Changing a minibinder at its interface with a MoaD/ThiS family protein

The target was a MoaD/ThiS family protein from a Bacillota bacterium, one of a group of small sulfur carriers with a ubiquitin-like fold.

Target sequence: MQIRVKLFGMMRDRFGDRSELVLELQPGATLMDARRELGIEEEGYLVTIVNGRYVPMEHELKDGDEIALFPPVSGGWAAKKE

Starting design, a 79-residue minibinder: GFEIARVIFVDGGHPLIFLLQDRDTGARVYVWQDRNGRIEVDPKEETEEGRAAKRAVEEQFSDDTLRAIMRFLRRLKAQ

Computed backbone of the complex, before any changes:
């Protein structure tokens, strides 16, 4: 099963100065499995968007799915900026 | 013109990413704010239409306008 990963911002540098990569996962793999393969399982502050939707970690991926991986994004969950 | 196709709230309701869609081409861009507050506009689709949509959004909407939209969308979520 092939998953396209699009890398945004500083994530490009982290994954070898590229904007996209492909993961090969077992059929039935979840978003958490993809995050583990990317080495980001422990970094919950990194945002993964599947086919333009925010989904739980248990979401089952399908062949050809797209994951958009963002560095920490600002949304107000931290304190207001000064 | 552009329309908001989707608003994405990350678990806990804090980070905000939204998709703008070109009504004519259907091409979409992610609009998001990095942790330093800088607005980023990136094509969702790796196509010429997606790249054109990025350029058009950057021409049509100032960073301040996009920030104002994000503040408004966050306020609606907080209700």
């Amino acid at each position: 099963m092939q998953i396209r990963v699009k890398l945004f911002g500083m994530m490009r540098d982290r994954f070898g100065d590229r904007s996209e990569l492909v993961l090969e996962l077992q059929p039935g793999a979840t978003l958490m499995d993809a995050r583990r393969e990317l080495g980001i399982e422990e970094e919950g502050y990194l945002v993964t968007i599947v086919n333009g939707r925010y989904v739980p970690m248990e979401h089952e991926l399908k062949d050809g799915d797209e994951i958009a991986l963002f560095p920490p994004v600002s949304g107000g969950w931290a304190a207001k900026k000064e | 013109g552009f329309e908001i196709a989707r608003v994405i709230f990350v678990d806990g309701g804090h980070p905000l990413i939204f998709l703008l869609q070109d009504r004519d081409t259907g091409a979409r861009v992610y609009v998001w704010q990095d942790r330093n507050g800088r607005i980023e506009v990136d094509p969702k689709e790796e196509t010429e239409e997606g790249r054109a949509a990025k350029r058009a959004v950057e021409e049509q909407f100032s960073d301040d306008t996009l920030r104002a939209i994000m503040r408004f969308l966050r306020r609606l979520k907080a209700q």

The site comprised a strand surface bearing the target's Phe8, Val47, Ile49 and Phe70, the neighboring loop from Gly52 to Tyr54, and the tail from Pro71 onward. The target's Lys6, Arg12 and Glu66 added charges. All structures and binding changes described here were computational predictions, not experimental observations.

The first variant combined His14Ile and Asp42Phe. The binder's His14 had rested against target Gly76 and Trp77, while Asp42 had touched target Phe8 and formed a salt bridge with Arg12. The predicted effect was weaker binding. No reliable pose emerged, perhaps because phenylalanine could not pair with the arginine's charge.

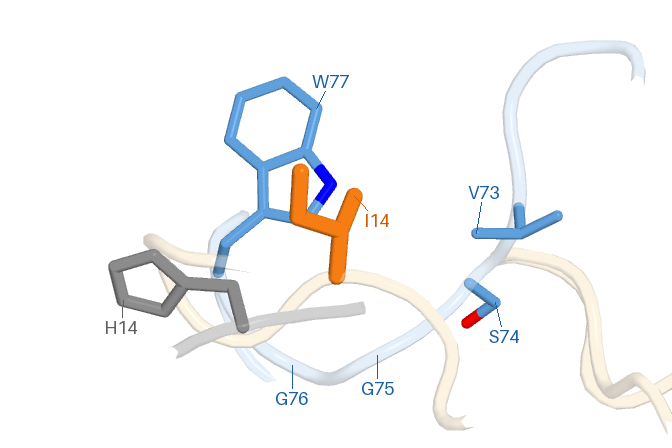
His14Ile laid onto the earlier pose near target Gly76 and Trp77, with the old side chain gray, the new one orange and target residues blue. Here and below, any dashes link polar atoms that lie close in one sampled model; the discussion ignores those that don't recur across predictions.

Leu16Val came with Asp42Met. On the binder's second strand, Leu16 had only grazed target Ser74, whereas Asp42 held the salt bridge. Next to the running best, still the starting design, this variant was predicted to bind worse. Its placement was uncertain, and the removal of a carboxylate beside target Arg12 was again a plausible cause.

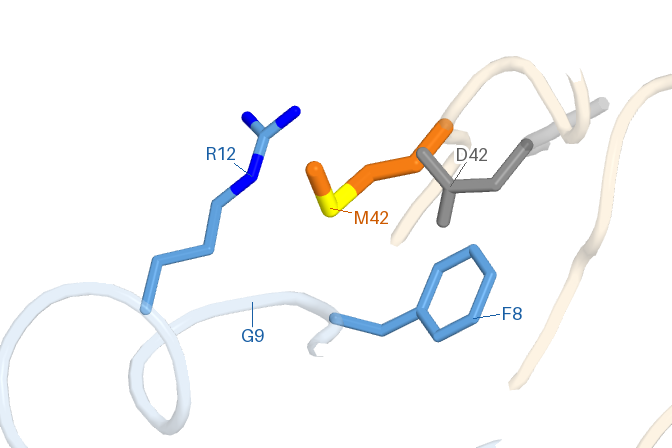
Asp42Met with target Phe8, Gly9 and Arg12.

Leu16Ala was paired with Tyr30His, which altered a third-strand residue lying against target Phe8, Ala68 and Phe70. The result was predicted to be a poorer binder, with no dependable pose. The smaller, more polar histidine may have covered the phenylalanines less well.

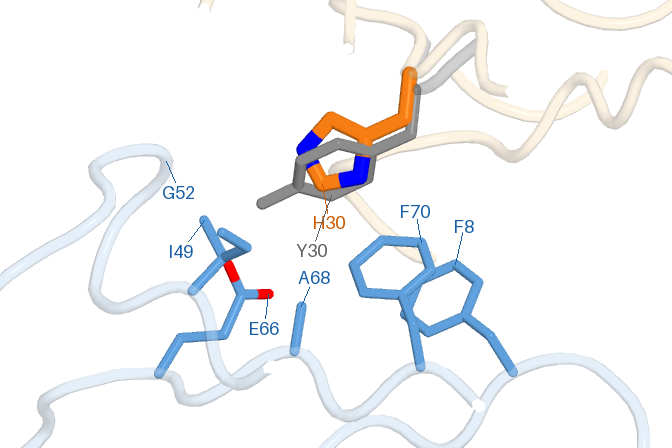
Tyr30His laid onto the earlier pose near target Phe8, Ala68 and Phe70.

His14Gln and Glu46Lys changed two binder loops, the first touching the target's tail and the second forming a salt bridge with target Lys6. Binding was expected to weaken. The complex could not be modelled with confidence, possibly because lysine replaced an attraction with a repulsion.

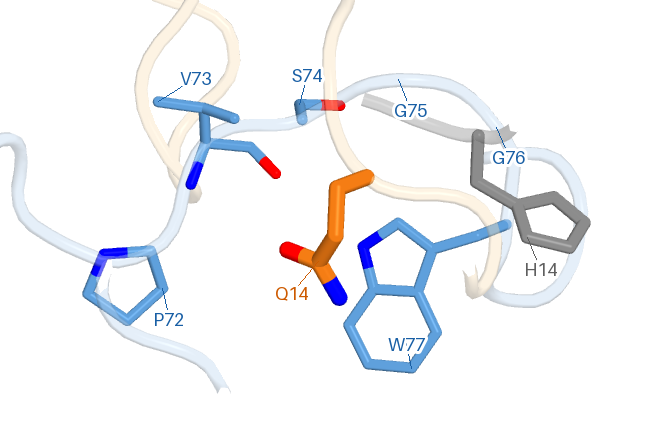
His14Gln laid onto the earlier pose beside target Pro72 through Trp77.

Val10Ile accompanied Glu46Asp. The binder's loop residue Val10 had lain against target Val47 and Tyr54, and Glu46 had paired with target Lys6. Compared with the running best, this variant was predicted to bind far better, and both changes were carried forward. Ile10 kept valine's contacts and also reached target Val73, while the shorter Asp46 exchanged the salt bridge for a hydrogen bond to target Ser19. Isoleucine's extra carbon may have filled the hydrophobic patch more completely, although neither change was tested alone.

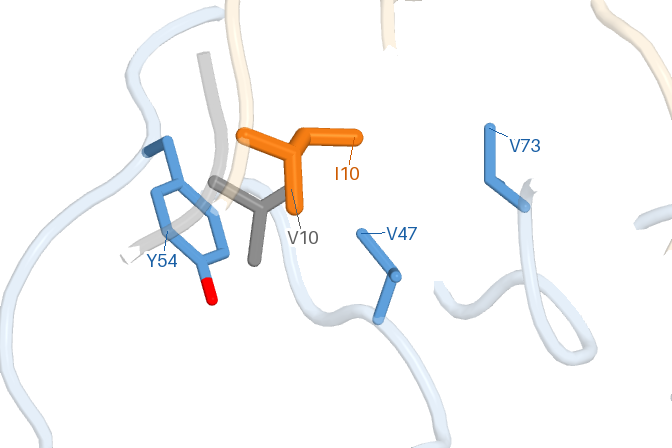
Val10Ile with target Val47, Tyr54 and Val73.

Ile10Thr and Leu16Glu followed. Ile10 had occupied that hydrophobic patch, and Leu16 had brushed target Val73 and Ser74. This was expected to be a much worse binder, and it had no reliable pose. Threonine is branched like isoleucine, but its smaller size and hydroxyl group may have suited the nonpolar surface poorly.

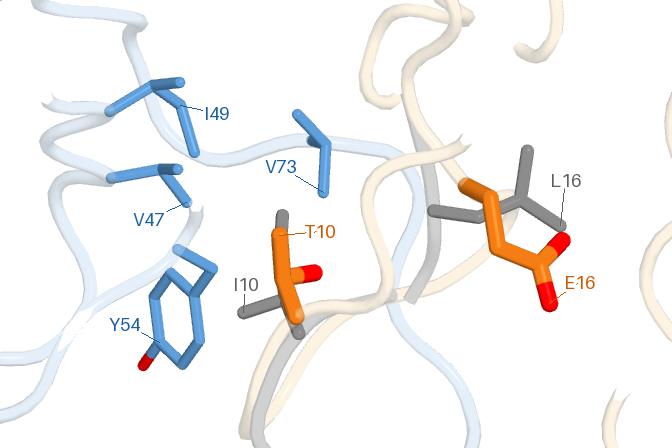
Ile10Thr and Leu16Glu with target Val47, Ile49, Tyr54 and Val73.

Ile10Lys altered the same position together with Ile17Ser, whose original side chain had extended from the second strand to target Phe70 and Val73. The computed effect was a large loss of binding. No clear arrangement was found, plausibly because charged and polar groups now faced hydrophobic ones.

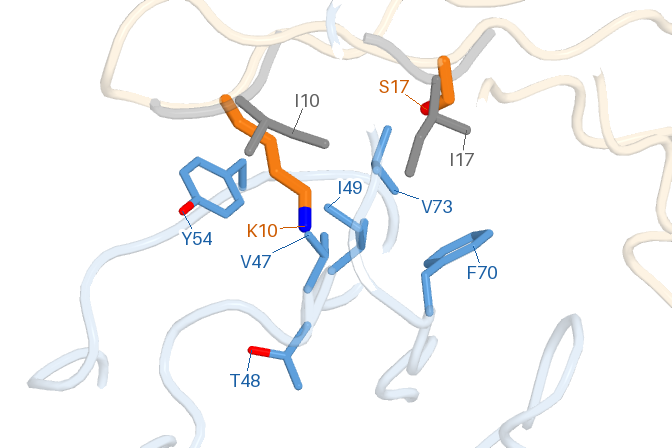
Ile10Lys and Ile17Ser laid onto the earlier pose near target Val47, Tyr54, Phe70 and Val73.

Phe9His and Gly37Val changed strand residues that had made only glancing contact with target Tyr54 and Ser74, respectively. Against the running best, predicted binding was far worse, and the pose was uncertain. Such light contacts did not explain the loss, which may have arisen within the binder's own fold.

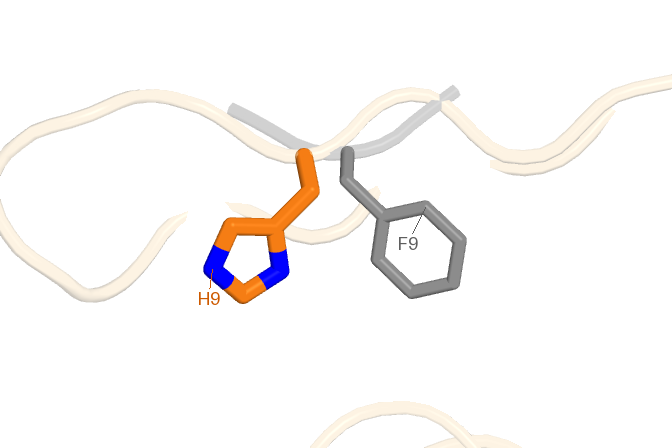
Phe9His, with no target residue close enough to be drawn.

Asp11His was combined with Arg35Gly, both in binder loops. Asp11 had hydrogen bonded to target Tyr54, and the backbone of Arg35 to that of target Pro72. The variant was predicted to be a much weaker binder. His11 still touched the tyrosine but lost the hydrogen bond, while Gly35 kept the backbone bond. Glycine may have loosened its loop, but the contacts gave no clear account of so large a drop.

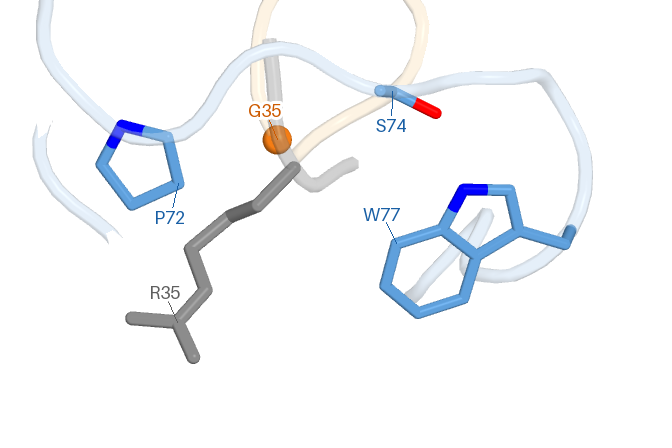
Arg35Gly with target Pro72, Ser74 and Trp77.

His14Pro and Gln33Glu both lay along the target's tail. His14 by now scarcely touched target Gly75, and Gln33, in the third strand, shared a backbone hydrogen bond with target Ser74. Binding was expected to strengthen, and this variant became the running best. Pro14 settled against Gly75, and Glu33 kept the backbone bond while packing against Ser74. The binder's Trp32 also gained contact with target Phe8, and its Arg74 with target Gly75. Proline may have stiffened the loop in a useful shape, which isoleucine and glutamine could not have done, but the credit belonged to the pair. The binder's Asp11 lost its hydrogen bond to target Tyr54, suggesting that this bond was dispensable.

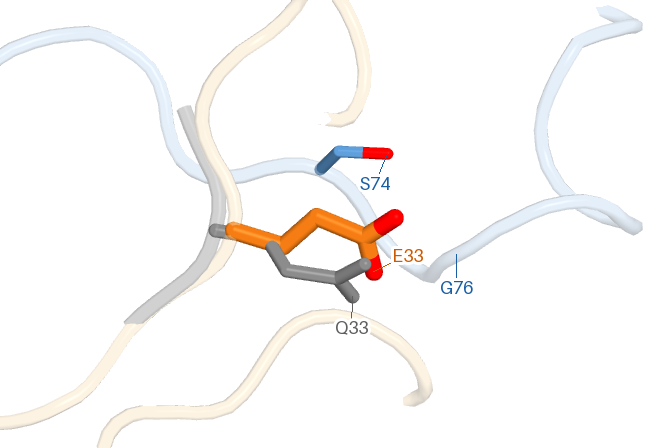
Gln33Glu with target Ser74 and Gly76.

Glu49Ala and Lys77Ala removed a charge from each binder helix, at positions without steady target contact. Next to the new running best, the variant was predicted to bind far worse. Neither alanine made lasting contact, yet the binder's Pro14 and Pro15 lost their packing against the target's tail. The effect appeared to be indirect, and its cause was unclear.

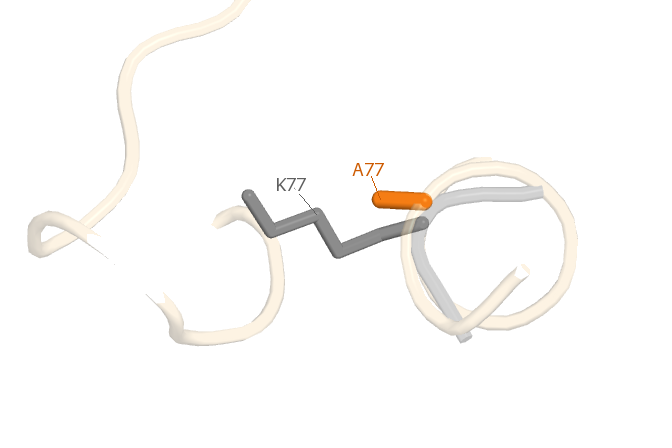
Lys77Ala, with no target residue near enough to be shown.

Asp34Phe came with Lys44Met. The binder's Asp34, in the third strand, had lightly touched target Pro72 and Ser74, and its loop residue Lys44 had formed a salt bridge with target Glu66. As modelled, this was a far poorer binder. The pose shifted, with Phe34 meeting target Gly9 and Pro71, and Met44 making a backbone hydrogen bond to target Lys6. The new packing apparently did not compensate for the lost salt bridge and reduced contact with target Val73 and Ser74.

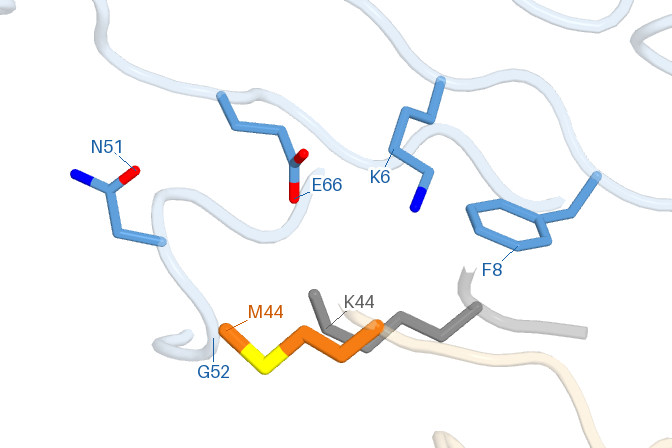
Lys44Met with target Lys6, Phe8 and Glu66.

Tyr30Asp was joined by Arg74Ala. Tyr30 had covered target Phe8 and Phe70, while Arg74, on the binder's second helix, had touched target Gly75 and hydrogen bonded to its backbone. The predicted effect was much weaker binding. No dependable pose remained. Aspartate presumably suited the aromatic surface poorly, as histidine may have, and alanine had no side-chain donor to offer the tail.

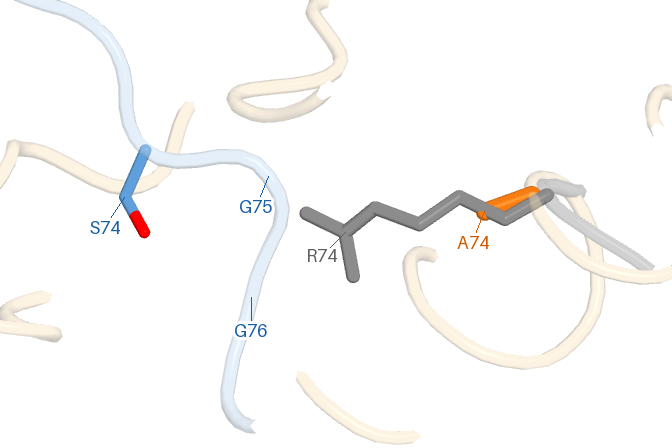
Arg74Ala laid onto the earlier pose beside target Ser74, Gly75 and Gly76.

Leu16Glu was tried with Arg74Ser. Leu16 had skimmed target Val73 and Ser74, near the binder arginine's bond to Gly75. Relative to the running best, modelled binding was far worse. Glu16 packed against target Val73, but the new serine only brushed target Trp77, and the binder's Pro14 and Pro15 lost their tail contacts. Serine was probably too short to replace arginine.

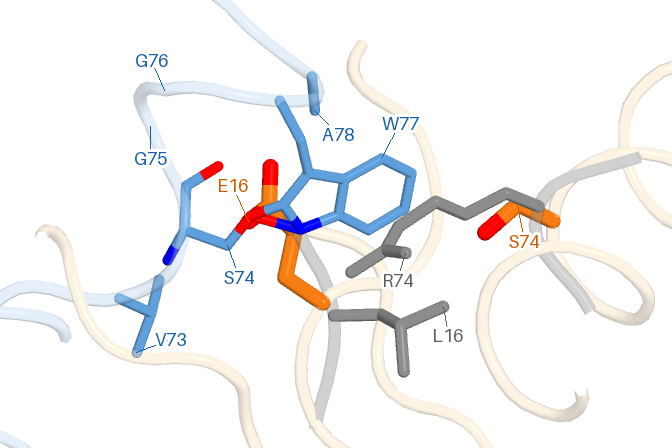
Leu16Glu and Arg74Ser beside target Val73 through Ala78.

Arg6Ala and Arg74Gln replaced the binder's first-strand arginine, which had lain against target Gly52 near the like-charged Arg53, and the arginine holding the tail. The computed outcome was a much worse binder. Ala6 made no steady contact, and Gln74 barely reached target Gly75. The binder's Asp42 and Asp46 also lost hydrogen bonds to target Gly9 and Ser19. Any relief from repulsion seemed outweighed by these losses, and even glutamine appeared unable to match arginine's reach.

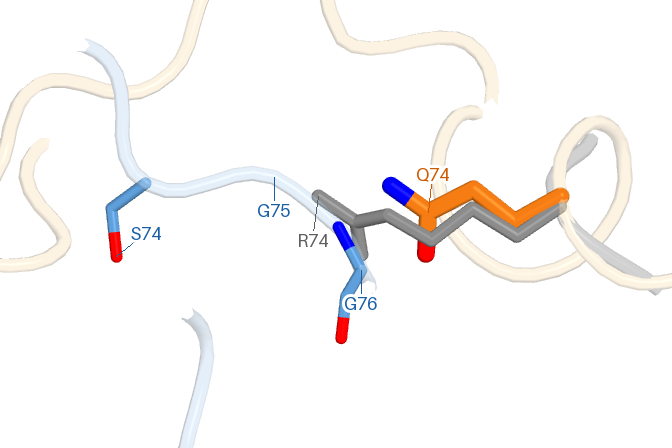
Arg74Gln with target Ser74, Gly75 and Gly76.

Ile17Val and Glu33Lys altered the binder residues lying against target Phe70 and Val73 and against target Ser74, respectively. Binding was expected to fall sharply, and no reliable pose was obtained. Valine may have covered the hydrophobic surface incompletely, or the charge reversal may have unsettled the binder's hold on the tail.

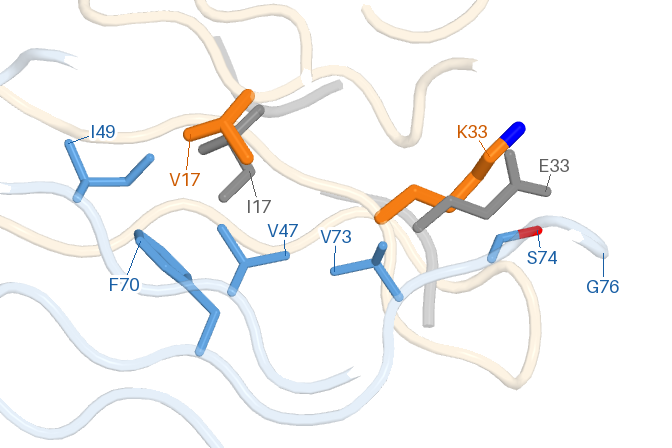
Glu33Lys and Ile17Val with target Phe70, Val73 and Ser74.

Arg6Tyr and Glu33Arg changed the residues touching target Gly52 and Ser74, respectively. Beside the running best, this variant was predicted to bind far worse, with an uncertain placement. The rigid ring may have fitted poorly against Gly52. A positive charge at binder position 33 was again suspect, although no contact with a charged target residue explained it.

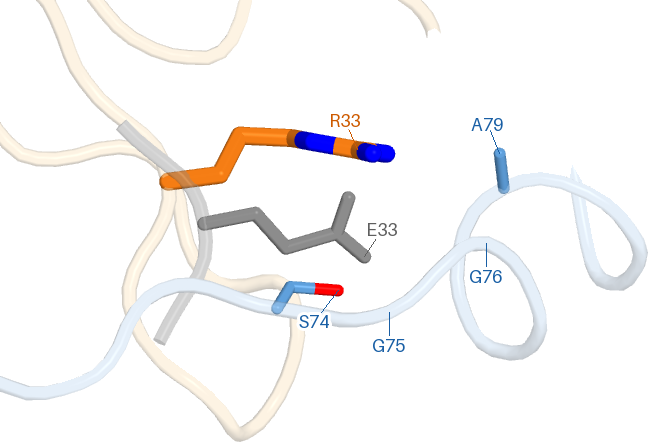
Glu33Arg with target Ser74, Gly75 and Gly76.

Ile17Leu was paired with Asp42Ile. Ile17 had met target Phe70 and Val73, while Asp42 had touched target Phe8, hydrogen bonded to the Gly9 backbone and paired with Arg12. This was expected to be a far weaker binder, and it lacked a clear pose. Leucine's different branching may have mattered, but all three hydrophobic replacements of Asp42 had now accompanied a predicted loss, pointing toward the missing carboxylate.

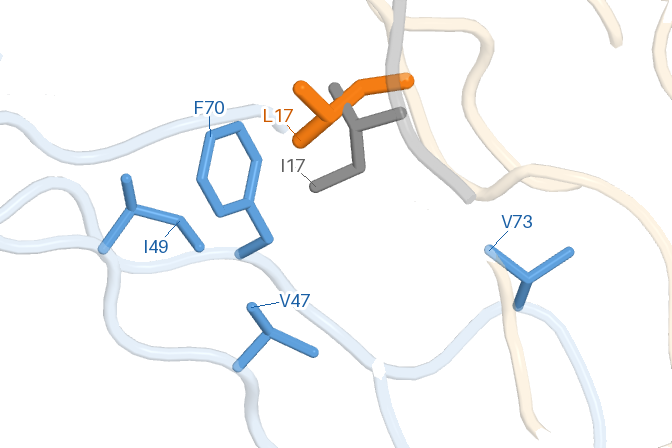
Ile17Leu with target Val47, Ile49, Phe70 and Val73.

The best design overall carried Val10Ile, His14Pro, Gln33Glu and Glu46Asp. Its interface was modelled with confidence, and it was predicted to bind far better than the starting design.

Final design: GFEIARVIFIDGGPPLIFLLQDRDTGARVYVWEDRNGRIEVDPKEDTEEGRAAKRAVEEQFSDDTLRAIMRFLRRLKAQ

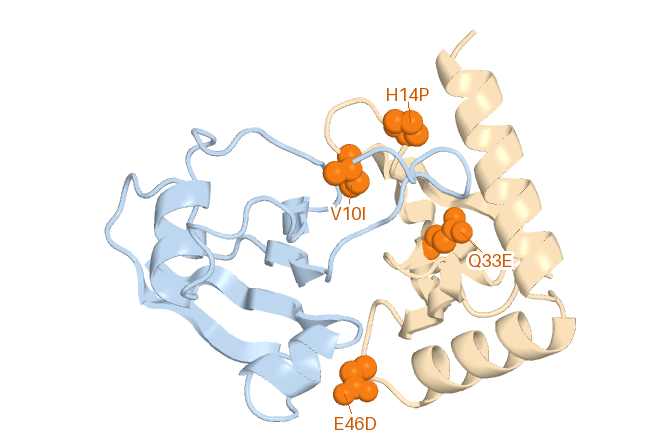
The final complex, with the target pale blue, the binder pale orange and the side chains that differ from the start as orange spheres.

The predictions favored hydrophobic coverage of the target's strand surface. The binder's Ile8 met target Ile49, Ile10 met Val47 and Tyr54, and Ile17 met Phe70 and Val73, while its aromatic Tyr30 and Trp32 covered target Phe8 and Phe70. Along the target's tail, they favored the binder's Pro14 and Pro15 for packing, Glu33 with its backbone bond to target Ser74, and a long hydrogen bond donor, Arg74, reaching target Gly75. Around the edges, they favored Asp42 opposite target Arg12, Lys44 opposite Glu66, Asp46 beside Ser19 and Arg6 against Gly52.

They disfavored polar or charged side chains at binder positions 10, 17 and 30, hydrophobic ones at 42, positive ones at 33 and shorter ones at 74. Even residues with little target contact could not be assumed free to change. Because every variant carried two changes, these preferences remained inferences, best supported where several replacements at one position agreed.